# Reading a nanobody's grip on a PqqD family protein

The starting design was a 126-residue nanobody modelled against a PqqD family protein from Streptomyces. It sat with CDR2 between a strand and a helix of the target, and CDR3 alongside. All structures and binding effects here were computed, and none was measured.

Target sequence: MSGTQQNVHTSVPTRRLDARVRNVRGQMMVAGPTQAFELSETAAFIWKQIDGSNTVAQIGRLLASEYEVDEQTAVEDTAEVIAELAASSVITLA

Starting nanobody: DVQLVESGGGLVQAGGSLRVSCAASGRIFSKYPMGWFRQAPGKEREFVAAISRTAGLMYYADSVKGRFTISRDSAKNTVYLQMNSLKPEDTAVYYCAAGRRYTAGLVGNEEYYDYWGQGTQVTVSS

Backbone model:
């Protein structure tokens, strides 16, 4: 309970209701409260899996399957992207 | 030791394209988001583009959206800025910067970047 740095792999991310999403020329754009940014192809895949039900680890395993890459690496990369999205105030973690 | 070295600047005609590169030490590259700033003669340095540590998130100044693309290559510890549809107003010295862990809404603020290159000149002729 104390220490907000719990194992992020078991956390469940949820998109914030006020995050705006657009696709422009095949590029996903996300707008948070202060800035908009583009997502890479793999970050966009991760974003699409954020549904309030999948854990970070589950999203990482989906990424590994989609791109045929090492599962441990995919889960760690997913956790880092999710941390960046949370820092941009477009998702929350539970 | 921390070194950022830009390259790839030069003279190009309006409407043309150019790619500038920033080679970074492995410690800086693996740890920090990276950005590009530019300074035209007589003007303050302004934000151009930034890319998150994972390359998952990319940010652009309004003046360059749709024309410039930032990317990073972890195998080469290098950040690129691909500049297309160049205009004379893009003429500037382009600086690479590496900062602290990014905070939303602050990526365009020079104060969040601790490491700076010496710059590479880009000149766009009409």
């Amino acid at each position: 309970m104390s220490g907000t740095q719990q194992n992020v792999h078991t956390s469940v991310p949820t998109r914030r209701l006020d995050a705006r999403v657009r696709n422009v020329r095949g590029q996903m754009m996300v707008a948070g409260p202060t800035q908009a940014f583009e997502l890479s192809e793999t970050a966009a895949f991760i974003w699409k899996q954020i549904d309030g039900s999948n854990t970070v680890a589950q999203i990482g395993r989906l990424l590994a399957s989609e791109y045929e890459v090492d599962e441990q690496t995919a889960v760690e990369d997913t956790a880092e992207v999710i941390a960046e999205l949370a820092a941009s105030s477009v998702i929350t973690l539970a | 030791d921390v070194q950022l070295v830009e390259s790839g600047g030069g003279l190009v005609q309006a409407g043309g394209s150019l790619r500038v590169s920033c080679a970074a030490s492995g410690r800086i590259f693996s740890k920090y988001p990276m950005g590009w700033f530019r300074q035209a003669p007589g003007k303050e340095r302004e934000f151009v583009a930034a890319i998150s540590r994972t390359a998952g998130l990319m940010y652009y100044a309004d003046s360059v959206k749709g024309r410039f693309t930032i990317s990073r290559d972890s195998a080469k510890n290098t950040v690129y800025l691909q500049m297309n549809s160049l205009k004379p107003e893009d003429t500037a010295v382009y600086y690479c910067a590496a900062g602290r862990r990014y905070t939303a809404g602050l990526v365009g603020n020079e104060e969040y970047y601790d490491y700076w290159g010496q710059g590479t000149q880009v000149t766009v002729s009409s």

Numbering runs sequentially along each chain, not by an antibody scheme. The nanobody's Ser52, Arg53 and Thr54 engaged the target's helical Glu80 and Glu84. Its Gly56 and Met58 made backbone hydrogen bonds with target Ser40 and Glu38, while Leu57 lay against hydrophobic side chains. Each round mutated the best design so far.

## The CDR2 turn and its neighbours

Round 1 tried p.Ala55Leu, where alanine only grazed target Ser40. Against the starting design, it likely lost on binding by a wide margin. No reliable pose emerged, perhaps because the turn had no room for leucine.

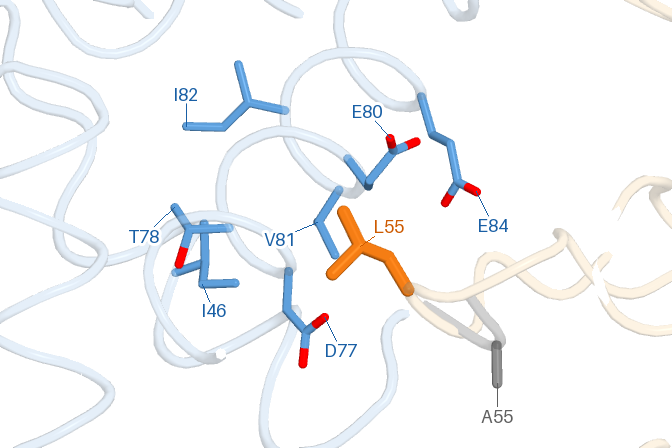
p.Ala55Leu overlaid on the earlier pose near target Glu80, Val81 and Glu84, with the old side chain gray, the new one orange and target residues blue. These views use one predicted model apiece and draw its polar contacts as dashes; some don't hold up in repeat predictions, and the text doesn't count them.

Round 2 paired p.Arg53Pro with p.Gly105Leu. Arg53 had a salt bridge to target Glu80 and a backbone hydrogen bond to Glu84; Gly105's backbone bonded to target Gln35. Predicted binding was severely impaired, with no dependable pose. Proline lacks both arginine's charge and a backbone NH, though either mutation could have been responsible.

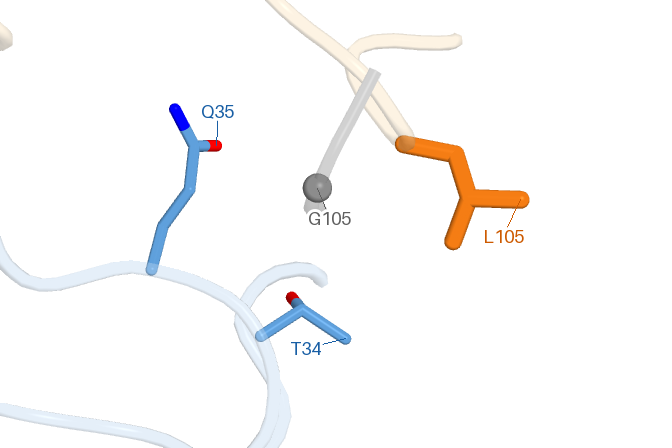
p.Gly105Leu overlaid on the earlier pose beside target Thr34 and Gln35.

Round 3 combined p.Ser52Leu and p.Gly56His, replacing hydrogen-bond partners of target Glu84 and Ser40, respectively. The pair was predicted to be highly detrimental. The complex could not be placed confidently, possibly reflecting crowding or the lost hydroxyl.

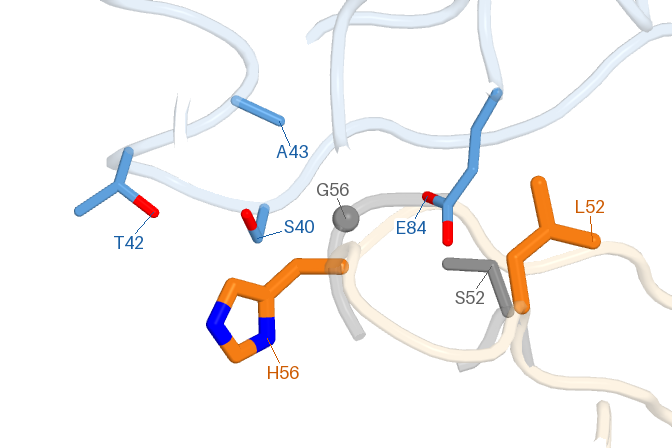
p.Ser52Leu and p.Gly56His overlaid on the earlier pose near target Ser40, Ala43 and Glu84.

Round 4 tested p.Thr54Ser. Threonine rested against target Glu80 and Glu84, bonding to the latter through backbone and side chain. Predicted affinity increased greatly, and the mutation was carried forward. Serine kept both bonds and added a backbone bond to Glu80. Shedding a methyl group may have let the turn settle better against the helix.

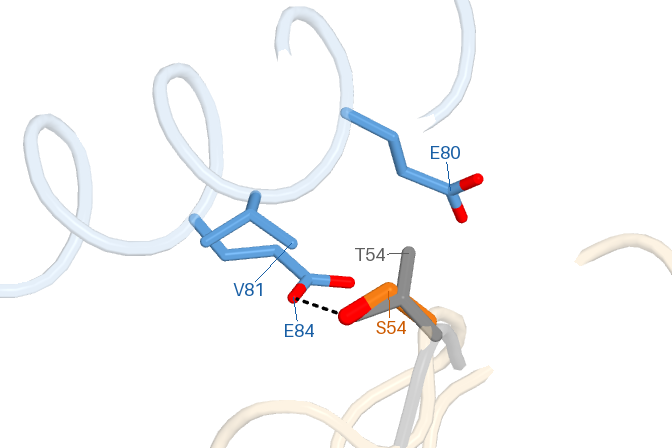
p.Thr54Ser with target Glu80, Val81 and Glu84.

## The strand and the CDR3 flank

Round 5 brought p.Leu57Val and p.Met58Ile. Leu57 nestled against target Phe37, Leu39, Glu84 and Leu85, while Met58 paired with Glu38 and touched Ser40. Following these changes, the nanobody was expected to bind far more weakly. Its pose was uncertain; two residues branching close to the backbone may have fitted poorly.

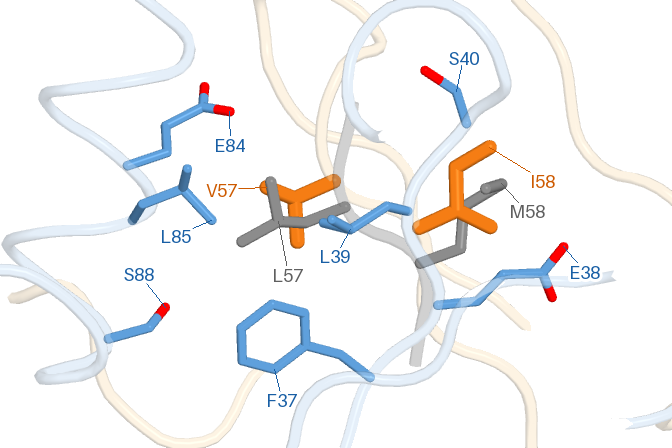
p.Leu57Val and p.Met58Ile among target Phe37, Glu38, Leu39 and Leu85.

Round 6 introduced p.Ala104Asp and p.Leu106Asn, at positions that just brushed target Ala87 and Gln35, respectively. Next to the best design so far, this variant was predicted to bind better, and both mutations stayed. Asp104 still only skimmed Ala87, and Asn106 had no consistent contact, leaving the gain unexplained.

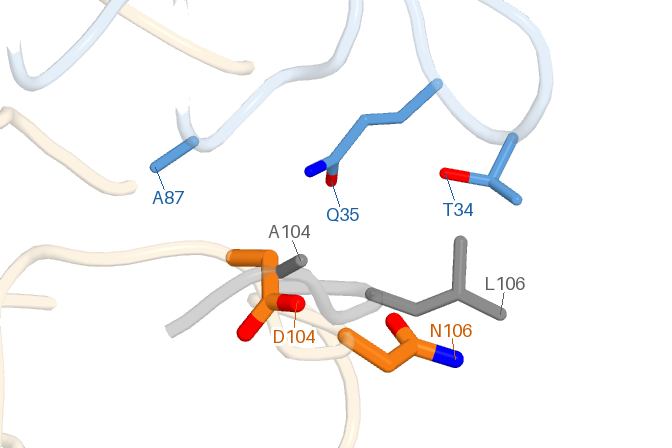
p.Ala104Asp and p.Leu106Asn near target Thr34, Gln35 and Ala87.

## The acidic helix and the hydrophobic patch

Round 7 joined p.Ser54Met to p.Gly105Asp. Ser54 touched target Glu80 and bonded to Glu84, while Gly105 now scarcely reached Gln35. The variant likely lost heavily to the best design so far. No convincing pose formed, and methionine's bulk and missing hydroxyl were plausible contributors.

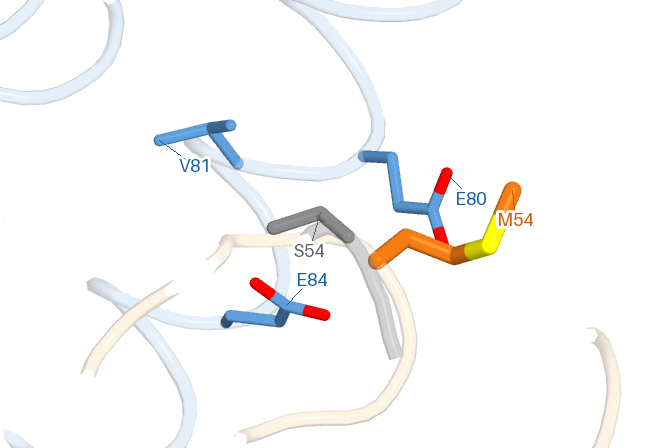
p.Ser54Met overlaid on the earlier pose by target Glu80, Val81 and Glu84.

Round 8 changed the same serine with p.Ser54Arg, adding p.Asp104Asn at the faint contact with target Ala87. Computed binding was badly impaired, and the pose was unreliable. Arginine might seem a natural partner for glutamates, but size may have mattered more than charge here.

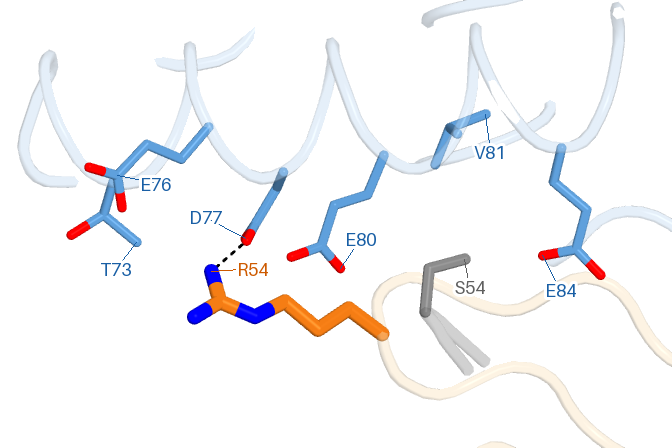
p.Ser54Arg near target Asp77, Glu80 and Glu84.

Round 9 tried p.Leu57Ile alone, in the patch formed by target Phe37, Leu39, Glu84 and Leu85. It was predicted to be detrimental and was dropped. Isoleucine lost Leu39, probably through its different branching, although the nanobody's Asp104 gained a backbone bond to target Thr34.

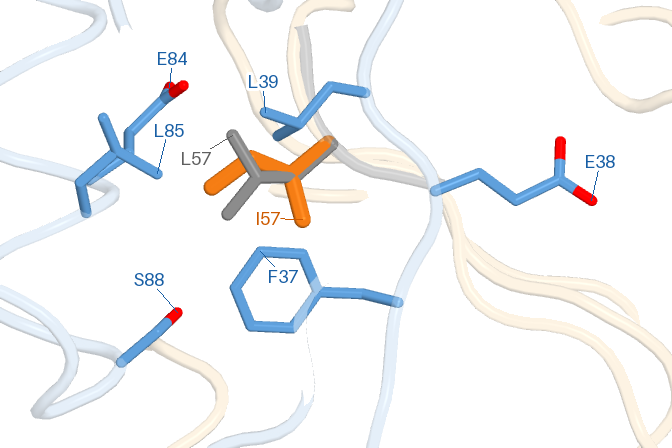
p.Leu57Ile facing target Phe37, Leu39, Glu84 and Leu85.

Round 10 repeated p.Leu57Ile with p.Val107Pro, where valine lightly touched target Gln35. Affinity probably decreased. Proline settled against Gln35, but isoleucine again missed Leu39, a loss the added contact apparently did not offset.

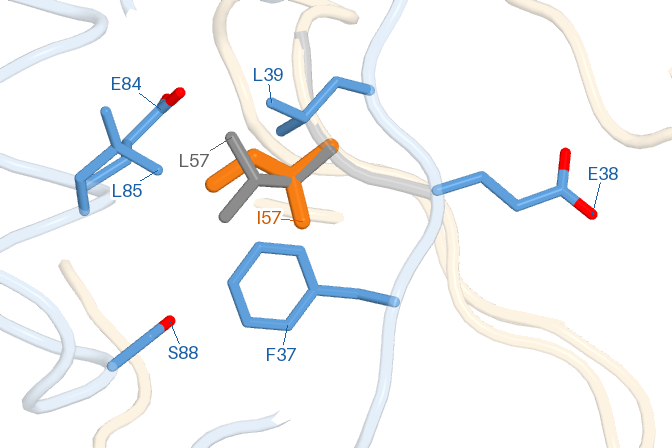
p.Leu57Ile with target Phe37, Leu39 and Leu85.

Round 11 applied p.Ser54Asp and p.Gly105Arg, altering the hydrogen bonder to target Glu84 and the glycine near Gln35. Afterwards, the nanobody was modelled to bind much more weakly, without a trustworthy pose. Aspartate may have been repelled by the target's glutamates, though the arginine's share was unknown.

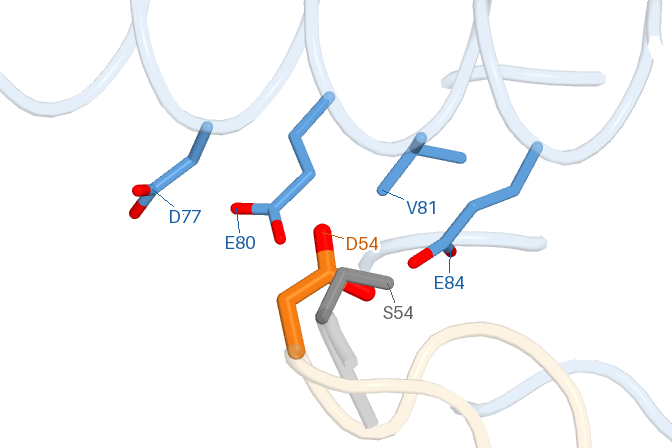
p.Ser54Asp overlaid on the earlier pose near target Asp77, Glu80 and Glu84.

## Around the target's Ser40

Round 12 combined p.Gly56Asp, at the backbone link to target Ser40, with p.Val107Gln, at the glancing contact with Gln35. The variant was predicted to bind far worse than the best design so far. Asp56 kept the link, added a bond to Ser40 and touched target Ala43 and Val81, while Gln107 bonded to Gln35 through its backbone. However, Asp56 sat near target Glu84, and Met58 lost touch with Ser40. Repulsion may have outweighed the new contacts.

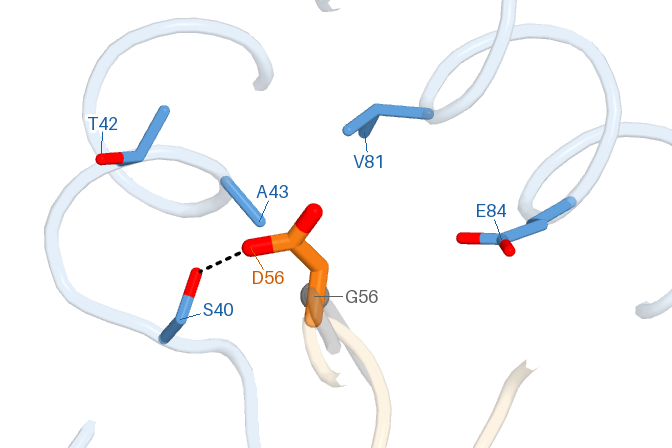
p.Gly56Asp among target Ser40, Ala43, Val81 and Glu84.

Round 13 tested p.Gly56Tyr with p.Tyr59Glu. Gly56 bonded to target Ser40, and Tyr59 lay against Gln35 and Phe37. The pair likely lost by a large margin, and no clear pose was found. Crowding at 56 or losing the ring at 59 could explain this.

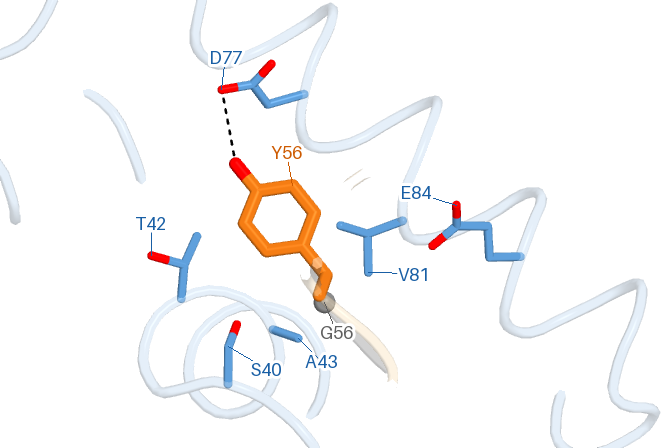
p.Gly56Tyr overlaid on the earlier pose near target Ser40, Ala43 and Val81.

Round 14 made p.Ala55Gly, removing a methyl group from a residue that hardly met target Ser40. Predicted binding was preserved, and alanine stayed. Glycine's contact was equally faint, although the nanobody's Tyr102 picked up target Ala83. The methyl seemed dispensable.

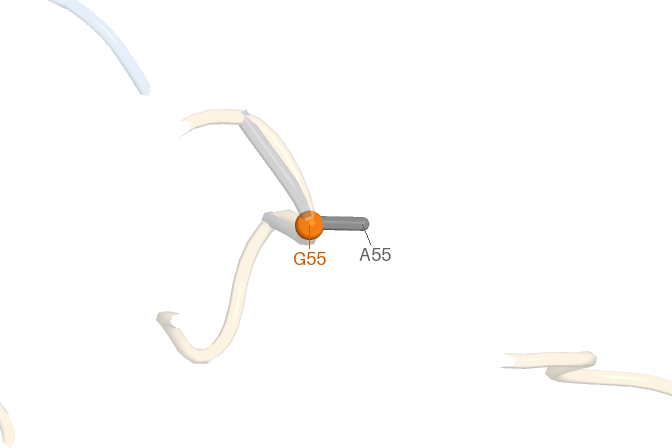
Close-up of p.Ala55Gly, with no target residue near enough to draw.

Round 15 tried p.Gly56Ala at the backbone bond to target Ser40. It was predicted to be about neutral and was not kept. Alanine retained the bond and touched target Val81, suggesting room for a small, uncharged side chain.

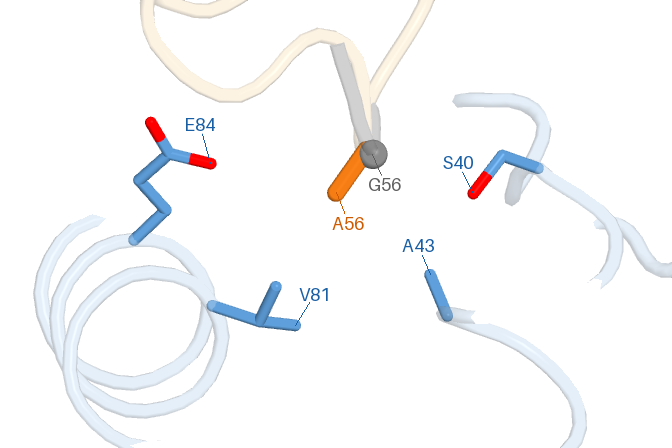
p.Gly56Ala with target Ser40, Ala43, Val81 and Glu84.

## Where CDR2 and CDR3 share the target

Round 16 paired p.Leu57Ile, in the hydrophobic patch, with p.Thr103Leu, where threonine grazed target Ala87. Affinity probably increased, and both mutations were carried forward. Ile57 still missed target Leu39, and Leu103 only brushed Ala87 and Ser88. Elsewhere, Arg101 gained a salt bridge to target Glu80 and Tyr102 reached Ala83, while Ser54 and Met58 lost their packing against Glu80 and Ser40, respectively. Since p.Leu57Ile alone had fared worse, the credit pointed to p.Thr103Leu, perhaps through repositioning CDR3.

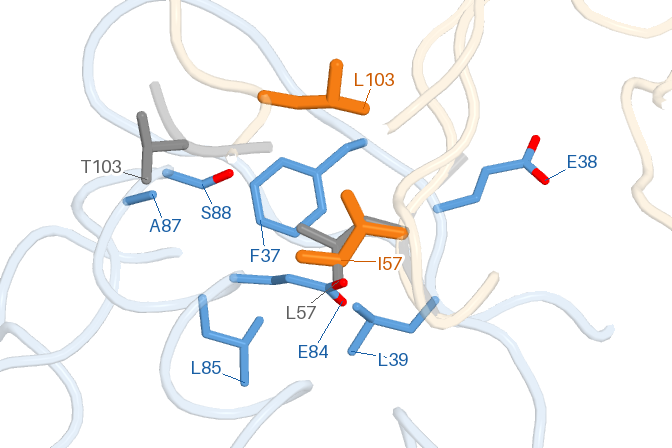
p.Leu57Ile and p.Thr103Leu with target Phe37, Leu85, Ala87 and Ser88.

Round 17 introduced p.Ser52Asn and p.Tyr59Trp. Ser52 bonded to target Glu84, while Tyr59 touched Gln35 and Phe37 and bonded to Ser88. Following this pair, the nanobody was expected to bind far more weakly. Residues 52, 53 and 54 all lost their hydrogen bonds to Glu84, and the latter two now contacted target Asp77. Trp59 kept its packing and reached Glu84 but lost the Ser88 bond. The turn appeared to have slipped along the helix.

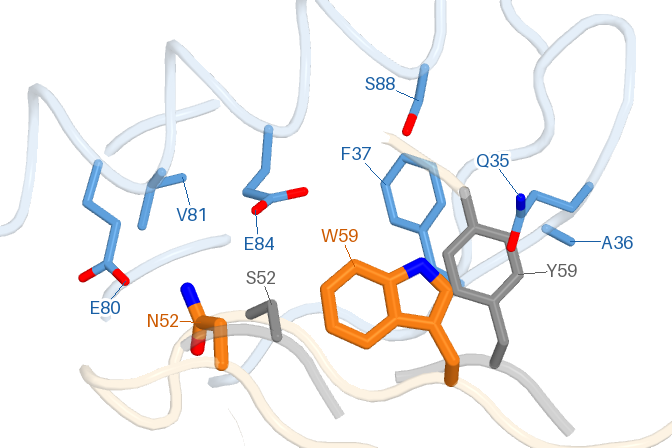
p.Ser52Asn and p.Tyr59Trp with target Gln35, Phe37, Glu84 and Ser88.

Round 18 combined p.Met58His and p.Tyr102Leu. Met58 bonded to and leaned on target Glu38; Tyr102 covered Ala83, Glu84 and Ala87. Next to the best design so far, the variant was predicted to bind much worse. His58 kept only the backbone bond, Leu102 had no lasting contact, and Arg101's salt bridge vanished, although Ser54 regained target Glu80. Lost packing on both strand and helix was a likely cause.

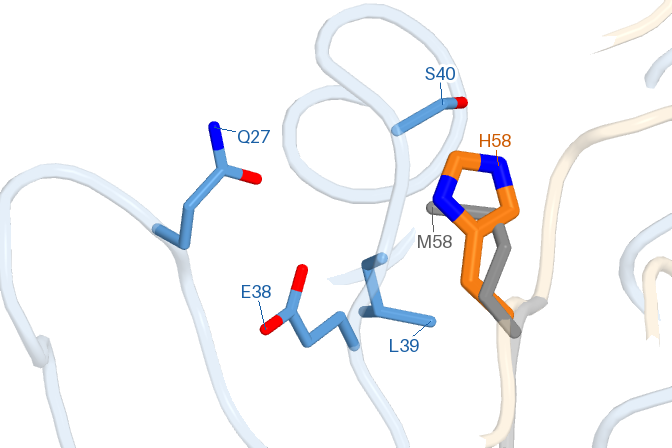
p.Met58His beside target Gln27, Glu38, Leu39 and Ser40.

## What this target wants

The overall best came from round 16 and carried p.Thr54Ser, p.Leu57Ile, p.Thr103Leu, p.Ala104Asp and p.Leu106Asn. It had a confidently modelled interface and was predicted to bind far better than the start.

Final nanobody: DVQLVESGGGLVQAGGSLRVSCAASGRIFSKYPMGWFRQAPGKEREFVAAISRSAGIMYYADSVKGRFTISRDSAKNTVYLQMNSLKPEDTAVYYCAAGRRYLDGNVGNEEYYDYWGQGTQVTVSS

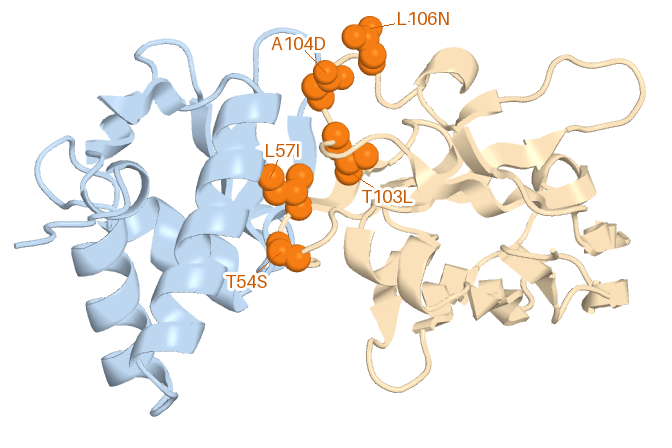
The final complex, with the target pale blue, the nanobody pale orange and side chains that differ from the start as orange spheres.

The predictions favored a compact CDR2 turn around target Glu84: serines at nanobody positions 52 and 54, and glycine or alanine at 55 and 56. Arginines at 53 and 101 complemented target Glu80.

Along the strand, they favored backbone bonds from nanobody positions 56 and 58 to target Ser40 and Glu38, with Met58 and Tyr60 resting on Glu38. Position 57 suited a hydrophobic side chain against target Phe37 and Leu85, with leucine ahead of isoleucine in the direct comparison. Tyrosines at 59 and 102 supplied broad packing, while Leu103 and the Asp104–Asn106 pair helped despite little direct contact.

The predictions disfavored bulk in the turn, negative charge near the target's glutamates and changes that broke the Glu84 hydrogen bonds. Variants replacing Gly105 also fared poorly. Most of these warnings came from paired mutations, so individual blame remained uncertain.